The starting design is a 63-residue minibinder against the NB-ARC domain of the disease resistance protein CHL1 from Arabidopsis thaliana. All structures and binding effects here are computed, and none has been tested experimentally.

Target sequence: VYDLLALEVNKEVRTIGIWGSAGVGKTTLARYIYAEIFVNFQTHVFLDNVENMKDKLLKFEGEEDPTVIISSYHDGHEITEARRKHRKILLIADDVNNMEQGKWIIEYANWFAPGSRVILISQNKNLLVDAGVMDVYEVRSLRYDEALQVFSHFAFKQPYPPSDFEELAVRAVHLAGFLPLGLRLLGSFLAGKGREEWVAALLKLKAKQGG

Starting binder sequence: DFGNMKTKEEVEAFIEELEYAAENGVDEETKEEMLIAILAQLVKEDDEEITRRLIYYFKVLNA

This is the structural model for those sequences.
């Protein structure tokens, strides 16, 4: 993902997409990236729900710079453009589920200062591509060793399962489909339960998955 | 009914039962069945809004 962001390049506004199945960890990855790079930007915003995104961005701009130069010849559109052009902005939009939302964000970001970065997050790669995002990154399920470590952190508060729970932990990882969200929630659910409770829960979980 | 849900309508009906349980309480055995059903559904669910609602009720019921 950092290669696509190309943070050393300050001559353009760069937009990237992050996509993957529900529960694969797109939001977690995006929040991690945000926390790592927001210091490189004069202004930063993370939108975790795009349903009122225009209203949230307008409110954000109003709070950020009350001294915006006003053009008396146009409505608020030019004022917004002046604000955006003077600031190096990091914008992350989570849960983009509509092509028109994606297009609007990209056009809104055209007025950002060079060096600005936009990250659009969606479950649907084609939605991002159709909205005009050329650089996309896929978040995939975890590898076995990674999945076991994530699960064990939540179930046992340590990087690896205790020896008497190893087999059960492996079953749990498979039933969670190697998905970070599922590993976290299943680990938290099983934490503190005894072996018999683990066996019963995992059998019920397997049965509900059809087999 | 908390088993192998195959349609969006079945999943939405389950979510309504989760909402009722979160508002009114439910016995521990039923709560565990609901939590396990959420976990089973999350692995195969491809609708992001349904996923978010399932996660919400999991956290509320497992608190």
């Amino acid at each position: 993902v950092y290669d696509l962001l190309a943070l050393e390049v300050n001559k353009e506004v760069r937009t990237i997409g992050i996509w993957g199945s529900a529960g694969v960890g797109k939001t977690t990855l995006a929040r991690y990236i945000y926390a790592e790079i927001f210091v490189n930007f004069q202004t930063h915003v993370f939108l975790d729900n795009v349903e009122n995104m225009k209203d949230k961005l307008l409110k954000f701009e109003g709070e950020e710079d009350p001294t915006v130069i006003i053009s008396s010849y146009h409505d608020g559109h030019e004022i917004t453009e002046a604000r955006r052009k003077h600031r190096k902005i990091l914008l992350i939009a989570d849960d983009v589920n509509n092509m028109e939302q994606g297009k609007w964000i990209i056009e809104y970001a055209n007025w950002f200062a060079p060096g600005s970065r936009v990250i659009l997050i969606s479950q649907n790669k084609n939605l991002l591509v159709d909205a005009g995002v050329m650089d996309v990154y896929e978040v995939r399920s975890l590898r076995y060793d990674e999945a076991l470590q994530v699960f064990s952190h939540f179930a046992f508060k340590q990087p690896y399962p205790p020896s008497d729970f190893e087999e059960l932990a492996v079953r749990a990882v498979h039933l969670a489909g190697f998905l970070p969200l599922g590993l976290r929630l299943l680990g938290s659910f099983l934490a503190g339960k005894g072996r018999e409770e683990w066996v019963a829960a995992l059998l019920k979980l397997k049965a509900k998955q059809g087999g | 009914d908390f088993g192998n849900m195959k349609t969006k309508e079945e999943v939405e009906a389950f979510i309504e039962e989760l909402e009722y349980a979160a508002e009114n309480g439910v016995d521990e055995e039923t709560k565990e069945e609901m939590l396990i059903a959420i976990l089973a559904q999350l692995v195969k669910e491809d609708d992001e809004e349904i996923t978010r609602r399932l996660i919400y009720y999991f956290k509320v019921l497992n608190a």

The binder rests its second and third helices on a largely helical target surface. Its Leu35, Ile36, Leu39, Val43, Ile55 and Phe58 cover a hydrophobic patch that includes target Ala176, Leu181, Leu185, Leu186 and Phe189. Alongside, binder Glu32 forms a salt bridge with target Lys193, and binder Glu33 with target Lys204 and Lys208.

Each step modifies the reference, meaning the best design so far, and substitutions carry forward only where stated. Residues belong to the binder unless marked as the target's.

## Step 1: F2Q/I36D/V43Q

Phe2 grazes target Lys208. In helix 2, Ile36 nestles among target Phe189, Ala201, Lys204, Leu205 and Lys208, and Val43 meets target Ala176. Would these substitutions hurt the binder's grip?

Result: Yes, predicted binding is far weaker, and no reliable pose emerges. Burying a charge at position 36 is a plausible cause, though it is not tested alone.

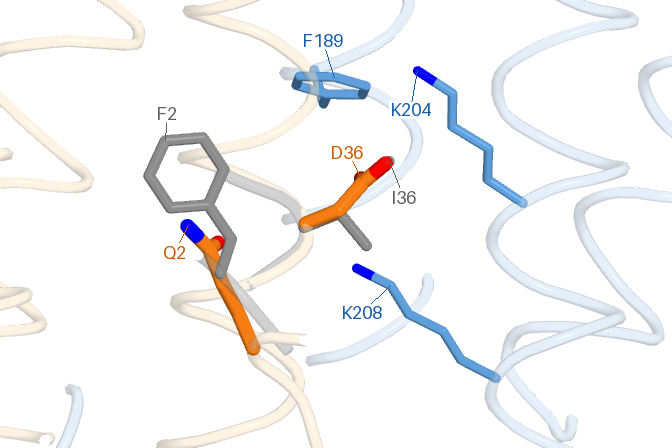
I36D and F2Q near target Phe189, Lys204 and Lys208, with the old binder overlaid on the new pose (old side chains gray, new ones orange, target residues blue). Dashes in these pictures mark polar contacts in a single prediction; the text counts only contacts that most of the models share.

## Step 2: A40F/T51V/N62L

Ala40 in helix 2 lies against target Lys208. In helix 3, Thr51 brushes target Leu181, and Asn62 target Ser188 and Phe189. Does this set compromise binding?

Result: Yes, severely in the prediction, which leaves the binder's placement uncertain. Phenylalanine may be too large for the space alanine occupies.

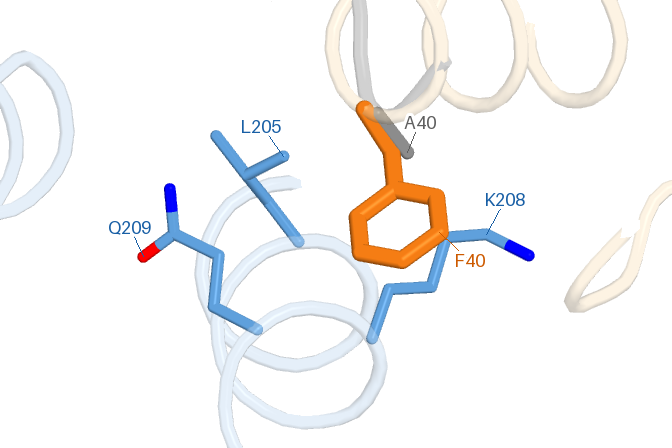
A40F near target Leu205, Lys208 and Gln209, with the old binder overlaid.

## Step 3: A40H/E48N

Ala40 rests on target Lys208, while Glu48 in helix 3 sits near the similarly charged target Asp94. Would this pair make the binder bind any differently?

Result: Yes, it is predicted to bind more weakly. His40 still meets target Lys208 and Asn48 grazes target Arg31, but the binder shifts and Ile36 leaves target Phe189. Bulk at position 40 may outweigh any relief of charge repulsion.

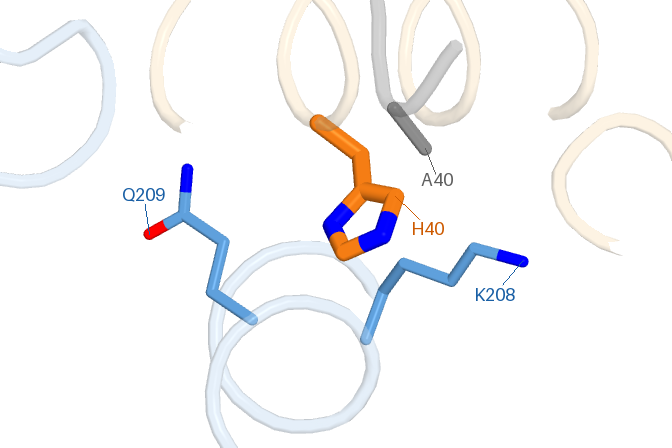
A40H beside target Lys208 and Gln209, with the old binder overlaid.

## Step 4: F2D/E33W/D47Y

Phe2 skims target Lys208, Glu33 in helix 2 pairs with target Lys204 and Lys208, and loop residue Asp47 has no lasting partner. Would this variant loosen the binder's hold?

Result: Yes, modelled binding falls sharply. Lost salt bridges or added aromatic bulk could contribute, but without a dependable pose the cause stays open.

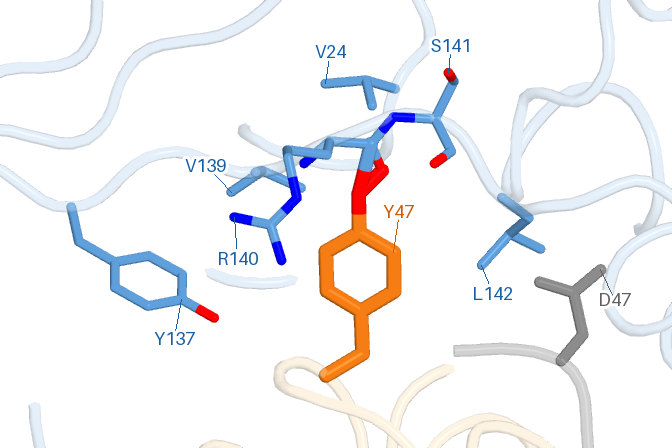
D47Y near target Val24, Tyr137 and Arg140, with the old binder overlaid.

## Step 5: F2Q/V43F/I55W

Phe2 brushes target Lys208, Val43 contacts target Ala176, and Ile55 in helix 3 leans on target Leu181. Do these substitutions compromise binding?

Result: Yes, predicted binding slips slightly. Phe43 adds target Leu175, Gly182 and Leu205, Trp55 adds target Tyr32, Ala35 and Leu185, and Gln2 stays peripheral. Glu33 loses its bridge to target Lys208, so accommodating the rings may cost something elsewhere.

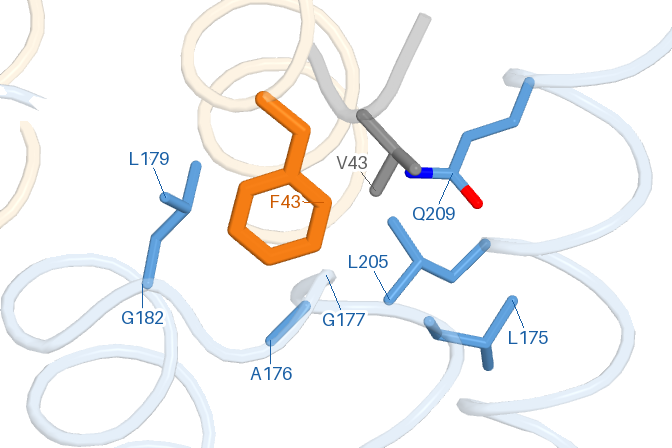
V43F among target Leu175, Ala176, Gly182 and Leu205.

## Step 6: G3K/N4S/E45I

All three positions lie in loops. Gly3 has no stable contact, Asn4 skims target Lys208 and Gly210, and Glu45 grazes target Ala22. Would binding be any different?

Result: No, it is predicted to be essentially unchanged. Ser4 hydrogen-bonds to the backbone of target Lys208 and Gly210, while Lys3 and Ile45 make only glancing contacts. Exposed hydrogen bonds may gain little over bonds to water.

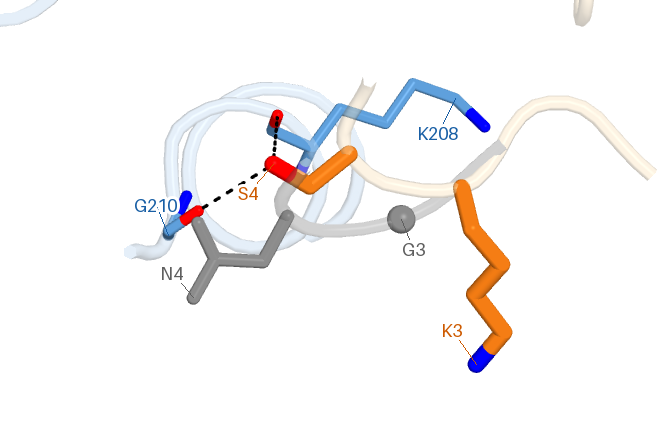
N4S and G3K beside target Lys208 and Gly210.

## Step 7: L35Q/L39M/L42F

Along helix 2, Leu35 contacts target Phe189, Leu39 covers target Leu185, Leu186 and Phe189, and Leu42 just reaches target Leu185. Would this variant hurt the binder's grip?

Result: Yes, it is expected to weaken binding. Gln35 stays on target Phe189, Met39 loses target Leu185, and Phe42 spreads over target Gly23, Leu179, Leu181 and Gly182. The leucines probably match this nonpolar surface better, though their separate roles are unresolved.

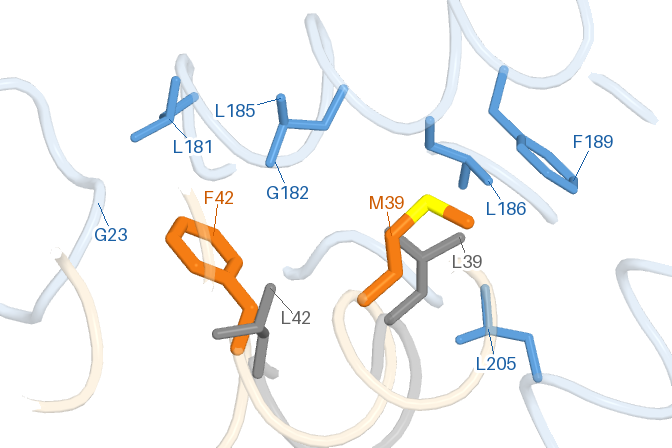
L39M and L42F near target Leu181, Leu185, Leu186 and Phe189.

## Step 8: E33W/V43L/T51Y

Glu33 bridges target Lys204 and Lys208, Val43 meets target Ala176, and Thr51 lightly touches target Leu181. Does enlarging all three compromise binding?

Result: Yes, computed binding is much weaker, with no trustworthy pose. E33W also appears in step 4, which casts suspicion on tryptophan without isolating it.

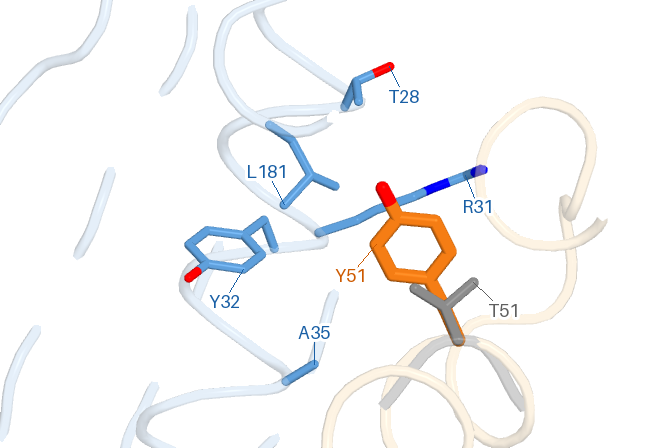
T51Y near target Arg31, Tyr32 and Leu181, with the old binder overlaid.

## Step 9: E33Y/A40S/D47S

Glu33 pairs with target Lys204 and Lys208, Ala40 rests on the latter, and Asp47 has no regular contact. Would this variant bind any differently?

Result: Yes, far more weakly by prediction, and it cannot be placed with confidence. An aromatic at position 33 is again suspect, although a polar serine at 40 could also interfere.

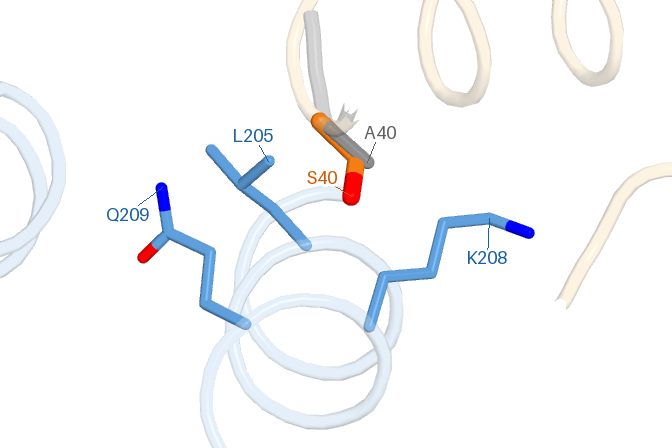
A40S near target Leu205, Lys208 and Gln209, with the old binder overlaid.

## Step 10: E16D/E45I/T51I

Glu16 in helix 1 has no consistent target contact, Glu45 grazes target Ala22, and Thr51 grazes target Leu181. Would these substitutions weaken the binder's hold?

Result: No, they are predicted to improve it, and this becomes the reference. Ile51 and Glu48 settle against target Ala22, Val43 gains target Gln209, and Lys44 hydrogen-bonds to the backbone of target Lys208. Contacts at 16 and 45 are unchanged. Better nonpolar packing may help, but the credit belongs to the set.

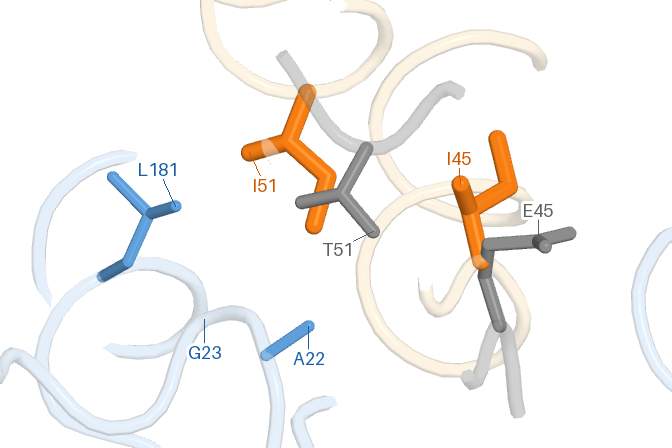
T51I and E45I near target Ala22, Gly23 and Leu181.

## Step 11: I45E/D46E

In the loop after helix 2, Ile45 brushes target Ala22 and Asp46 makes a backbone hydrogen bond to target Gln123. Does this pair compromise binding relative to the reference?

Result: Yes, slightly, according to the prediction. The binder shifts, Glu45 has no steady partner, and Glu46 bonds to target Arg31 instead. Several contacts gained in step 10 disappear, suggesting that this loop helps position the helices.

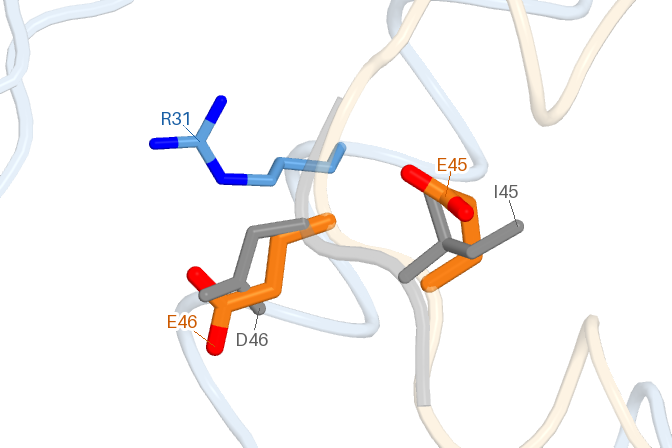
D46E and I45E near target Arg31, with the old binder overlaid.

## Step 12: F2E/E33G/I55V

Phe2 skims target Lys208, Glu33 bridges target Lys204 and Lys208, and Ile55 covers target Leu181 and Leu185. Would this set change binding?

Result: No, modelled binding is about the same. Glu2 loses contact and Gly33 cannot form salt bridges, but Val55 keeps both leucines and Asp46 gains hydrogen bonds to target Ala22 and Gln123. The bridges seem dispensable, so earlier losses involving position 33 may reflect bulk.

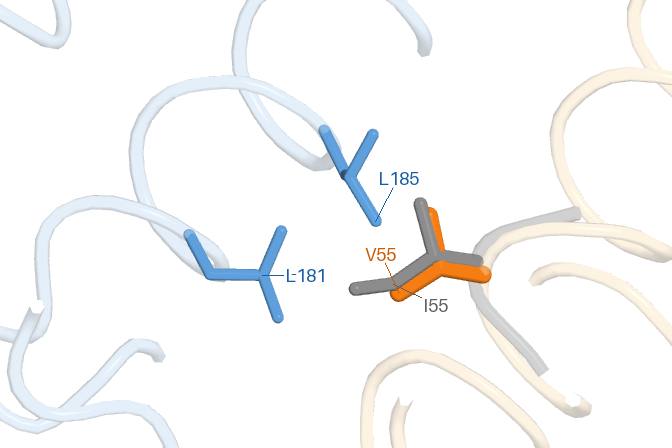
I55V against target Leu181 and Leu185.

## Step 13: L39I/L42F/I45L

Leu39 sits on target Leu185, Leu186 and Phe189. Leu42 brushes target Leu181 and Leu185, and Ile45 target Ala22. Would this variant hurt the binder's grip?

Result: Yes, predicted binding weakens. Ile39 adds target Leu205 and Phe42 presses on target Leu181 and Leu185, but Leu45 disengages and Asp46 loses its bond to target Gln123. As in step 7, shape may matter more than added contact.

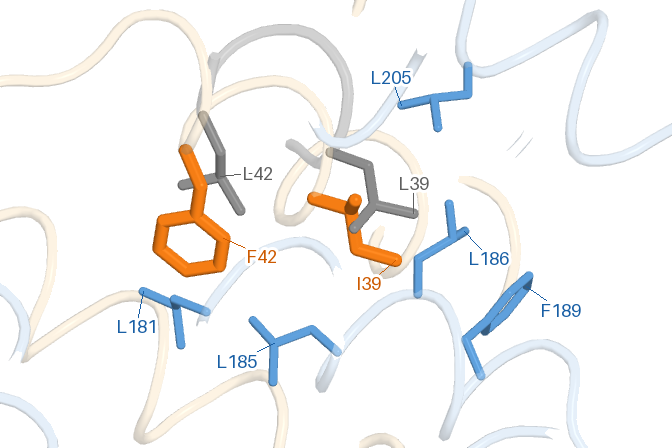
L39I and L42F among target Leu181, Leu185, Phe189 and Leu205.

## Step 14: D1S/K44R/I55E

Asp1 has no stable contact. Lys44, ending helix 2, bonds to the backbone of target Lys208 and lies against target Gln209. Ile55 covers target Leu181 and Leu185. Do these substitutions compromise binding?

Result: No, they bring a large predicted improvement and give the new reference. Ser1 and Arg44 touch the target only lightly, Glu55 keeps target Leu181, and Leu42 closes onto that leucine too. Glutamate might pack with its nonpolar stem while its charge favors nearby target Arg184, but no salt bridge is established. The contacts do not readily explain so large a gain.

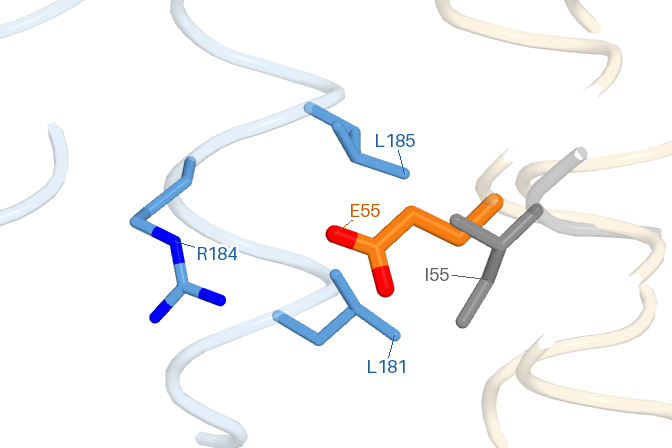
I55E beside target Leu181, Arg184 and Leu185.

## Step 15: N4W/V43F/D46E

Asn4 grazes target Lys208, Val43 meets target Ala176 and Gln209, and the Asp46 backbone bonds to target Gln123. Would this variant bind any differently?

Result: Yes, it is expected to bind more weakly. Trp4 makes little contact, Glu46 keeps the bond, and Phe43 covers target Ala176, Leu179 and Gly182. Glu33 loses its bridge to target Lys208, as in step 5, hinting that a ring at 43 disturbs helix 2.

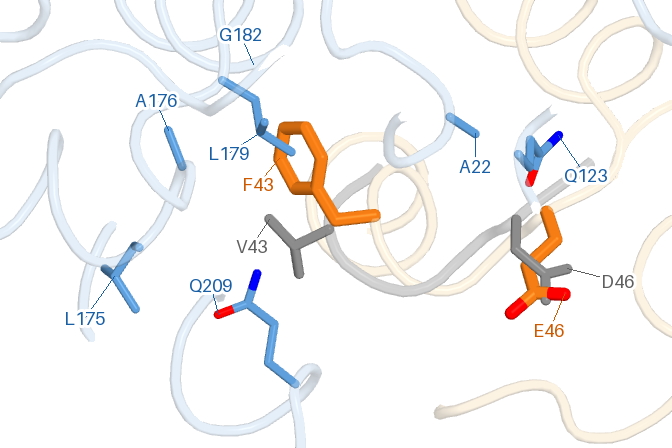
V43F and D46E near target Gln123, Ala176, Leu179 and Gly182.

## Step 16: I36L/R44K

Ile36 sits among target Phe189, Ala201, Lys204, Leu205 and Lys208, while Arg44 skims target Lys208, Gln209 and Gly210. Would this pair loosen the binder's hold?

Result: No, predicted binding improves slightly, and both substitutions enter the reference. Leu36 keeps those neighbors except target Leu205, Lys44 rests on target Gln209, and Glu33 regains target Lys204. Restoring lysine suggests that Arg44 was not essential to the gain in step 14.

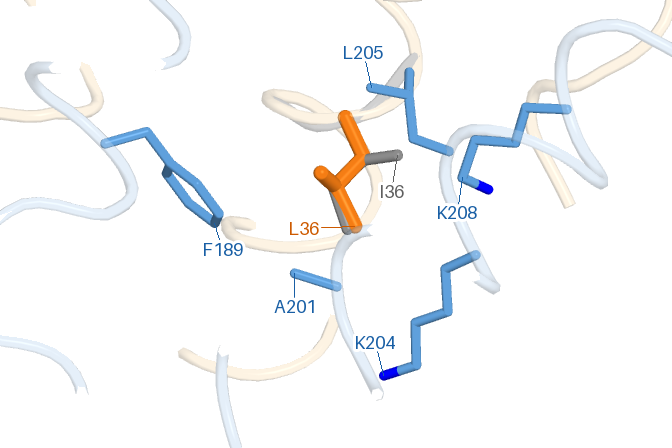
I36L among target Phe189, Ala201, Lys204 and Leu205, with the old binder overlaid.

## Step 17: D16E/L36I/I51T

Asp16 has no lasting contact, Leu36 meets target Phe189, Ala201, Lys204 and Lys208, and Ile51 now only brushes target Leu181. Does restoring these starting residues compromise binding?

Result: No, computed binding roughly matches the reference. Ile36 recovers target Leu205, Thr51 makes light contacts, and Glu16 stays unengaged. Either residue seems acceptable at each position, although opposing effects could cancel.

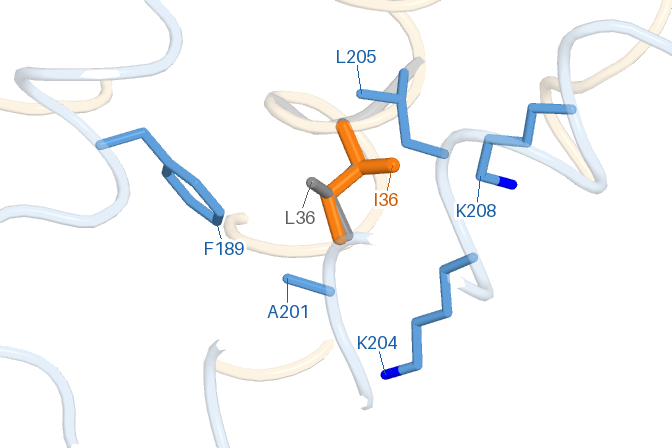
L36I among target Phe189, Leu205 and Lys208, with the old binder overlaid.

## Step 18: E33D/A37Y/V43L

On helix 2, Glu33 pairs with target Lys204 and Lys208, Ala37 grazes the latter, and Val43 contacts target Ala176 and Leu179. Would binding be any different?

Result: No, the prediction is essentially level. Asp33 bridges only target Lys208, Tyr37 lies along that lysine, and Leu43 adds target Gly177. Extra packing may offset the lost bridge.

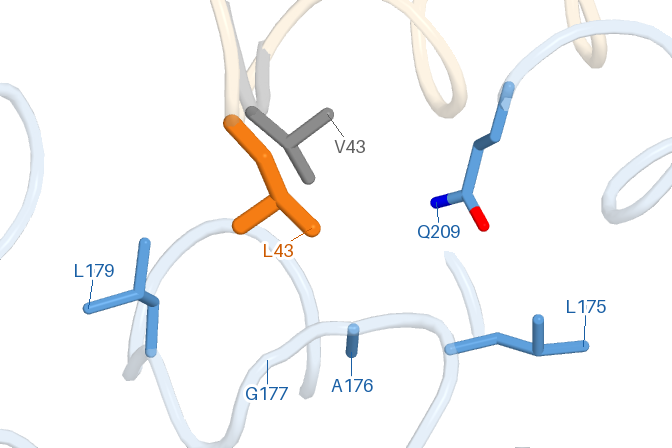
V43L near target Ala176, Gly177 and Leu179, with the old binder overlaid.

## Step 19: L42A/K59L

Leu42 rests on target Leu181, and Lys59 in helix 3 just reaches target Leu185. Would this variant hurt the binder's grip?

Result: Yes, predicted binding drops greatly. Ala42 only skims target Leu185, Leu59 finds no steady partner, and the binder shifts, taking Leu39 off target Leu186. Shortening residue 42 probably removes a hydrophobic support, though K59L may contribute.

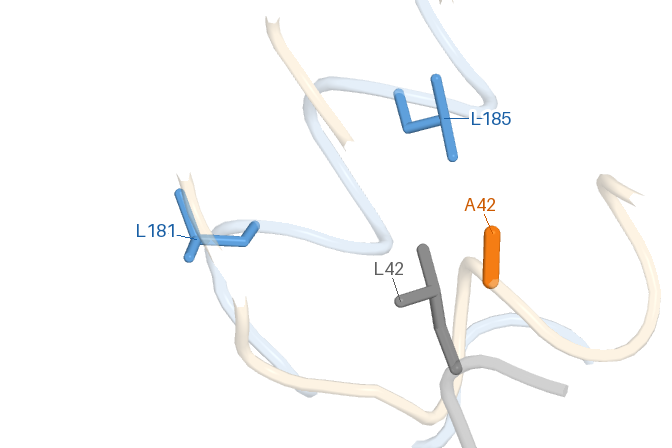
L42A beside target Leu181 and Leu185.

## The final design and what the target wants

The best design comes from step 16 and is predicted to bind far better than the start, with a confidently modelled interface. It carries D1S/E16D/I36L/E45I/T51I/I55E.

Final binder sequence: SFGNMKTKEEVEAFIDELEYAAENGVDEETKEEMLLAILAQLVKIDDEEIIRRLEYYFKVLNA

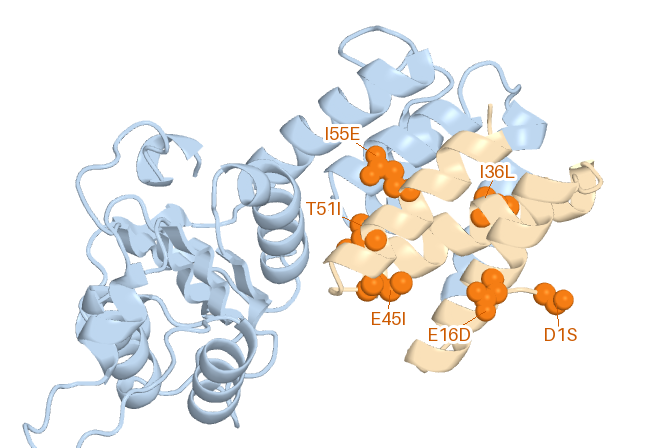
The final complex, with the target pale blue, the binder pale orange and side chains that differ from the start as orange spheres.

The predictions favor an aliphatic face on helix 2. That means leucine at 35 and leucine or isoleucine at 36 against target Phe189, leucine at 39 on target Leu185 and Leu186, and leucine at 42 on target Leu181. Valine or leucine suits position 43, beside target Ala176 and Leu179, while small alanine suits 40. Phe58, never varied, completes the patch from helix 3.

Around this core, the best-predicted design places Lys44 on target Gln209 and Glu55 beside target Leu181, although the benefit of Glu55 is not separated from that of Ser1. An acidic residue at 33 complements the target's lysines but appears optional.

The predictions disfavor combinations with aromatics at 33, 42 or 43, a charge at 36, anything larger than alanine at 40, or alanine at 42. Because these substitutions come in groups, each warning is an inference. Overall, the models favor side chains that fit the hydrophobic patch over larger ones that merely touch more of it.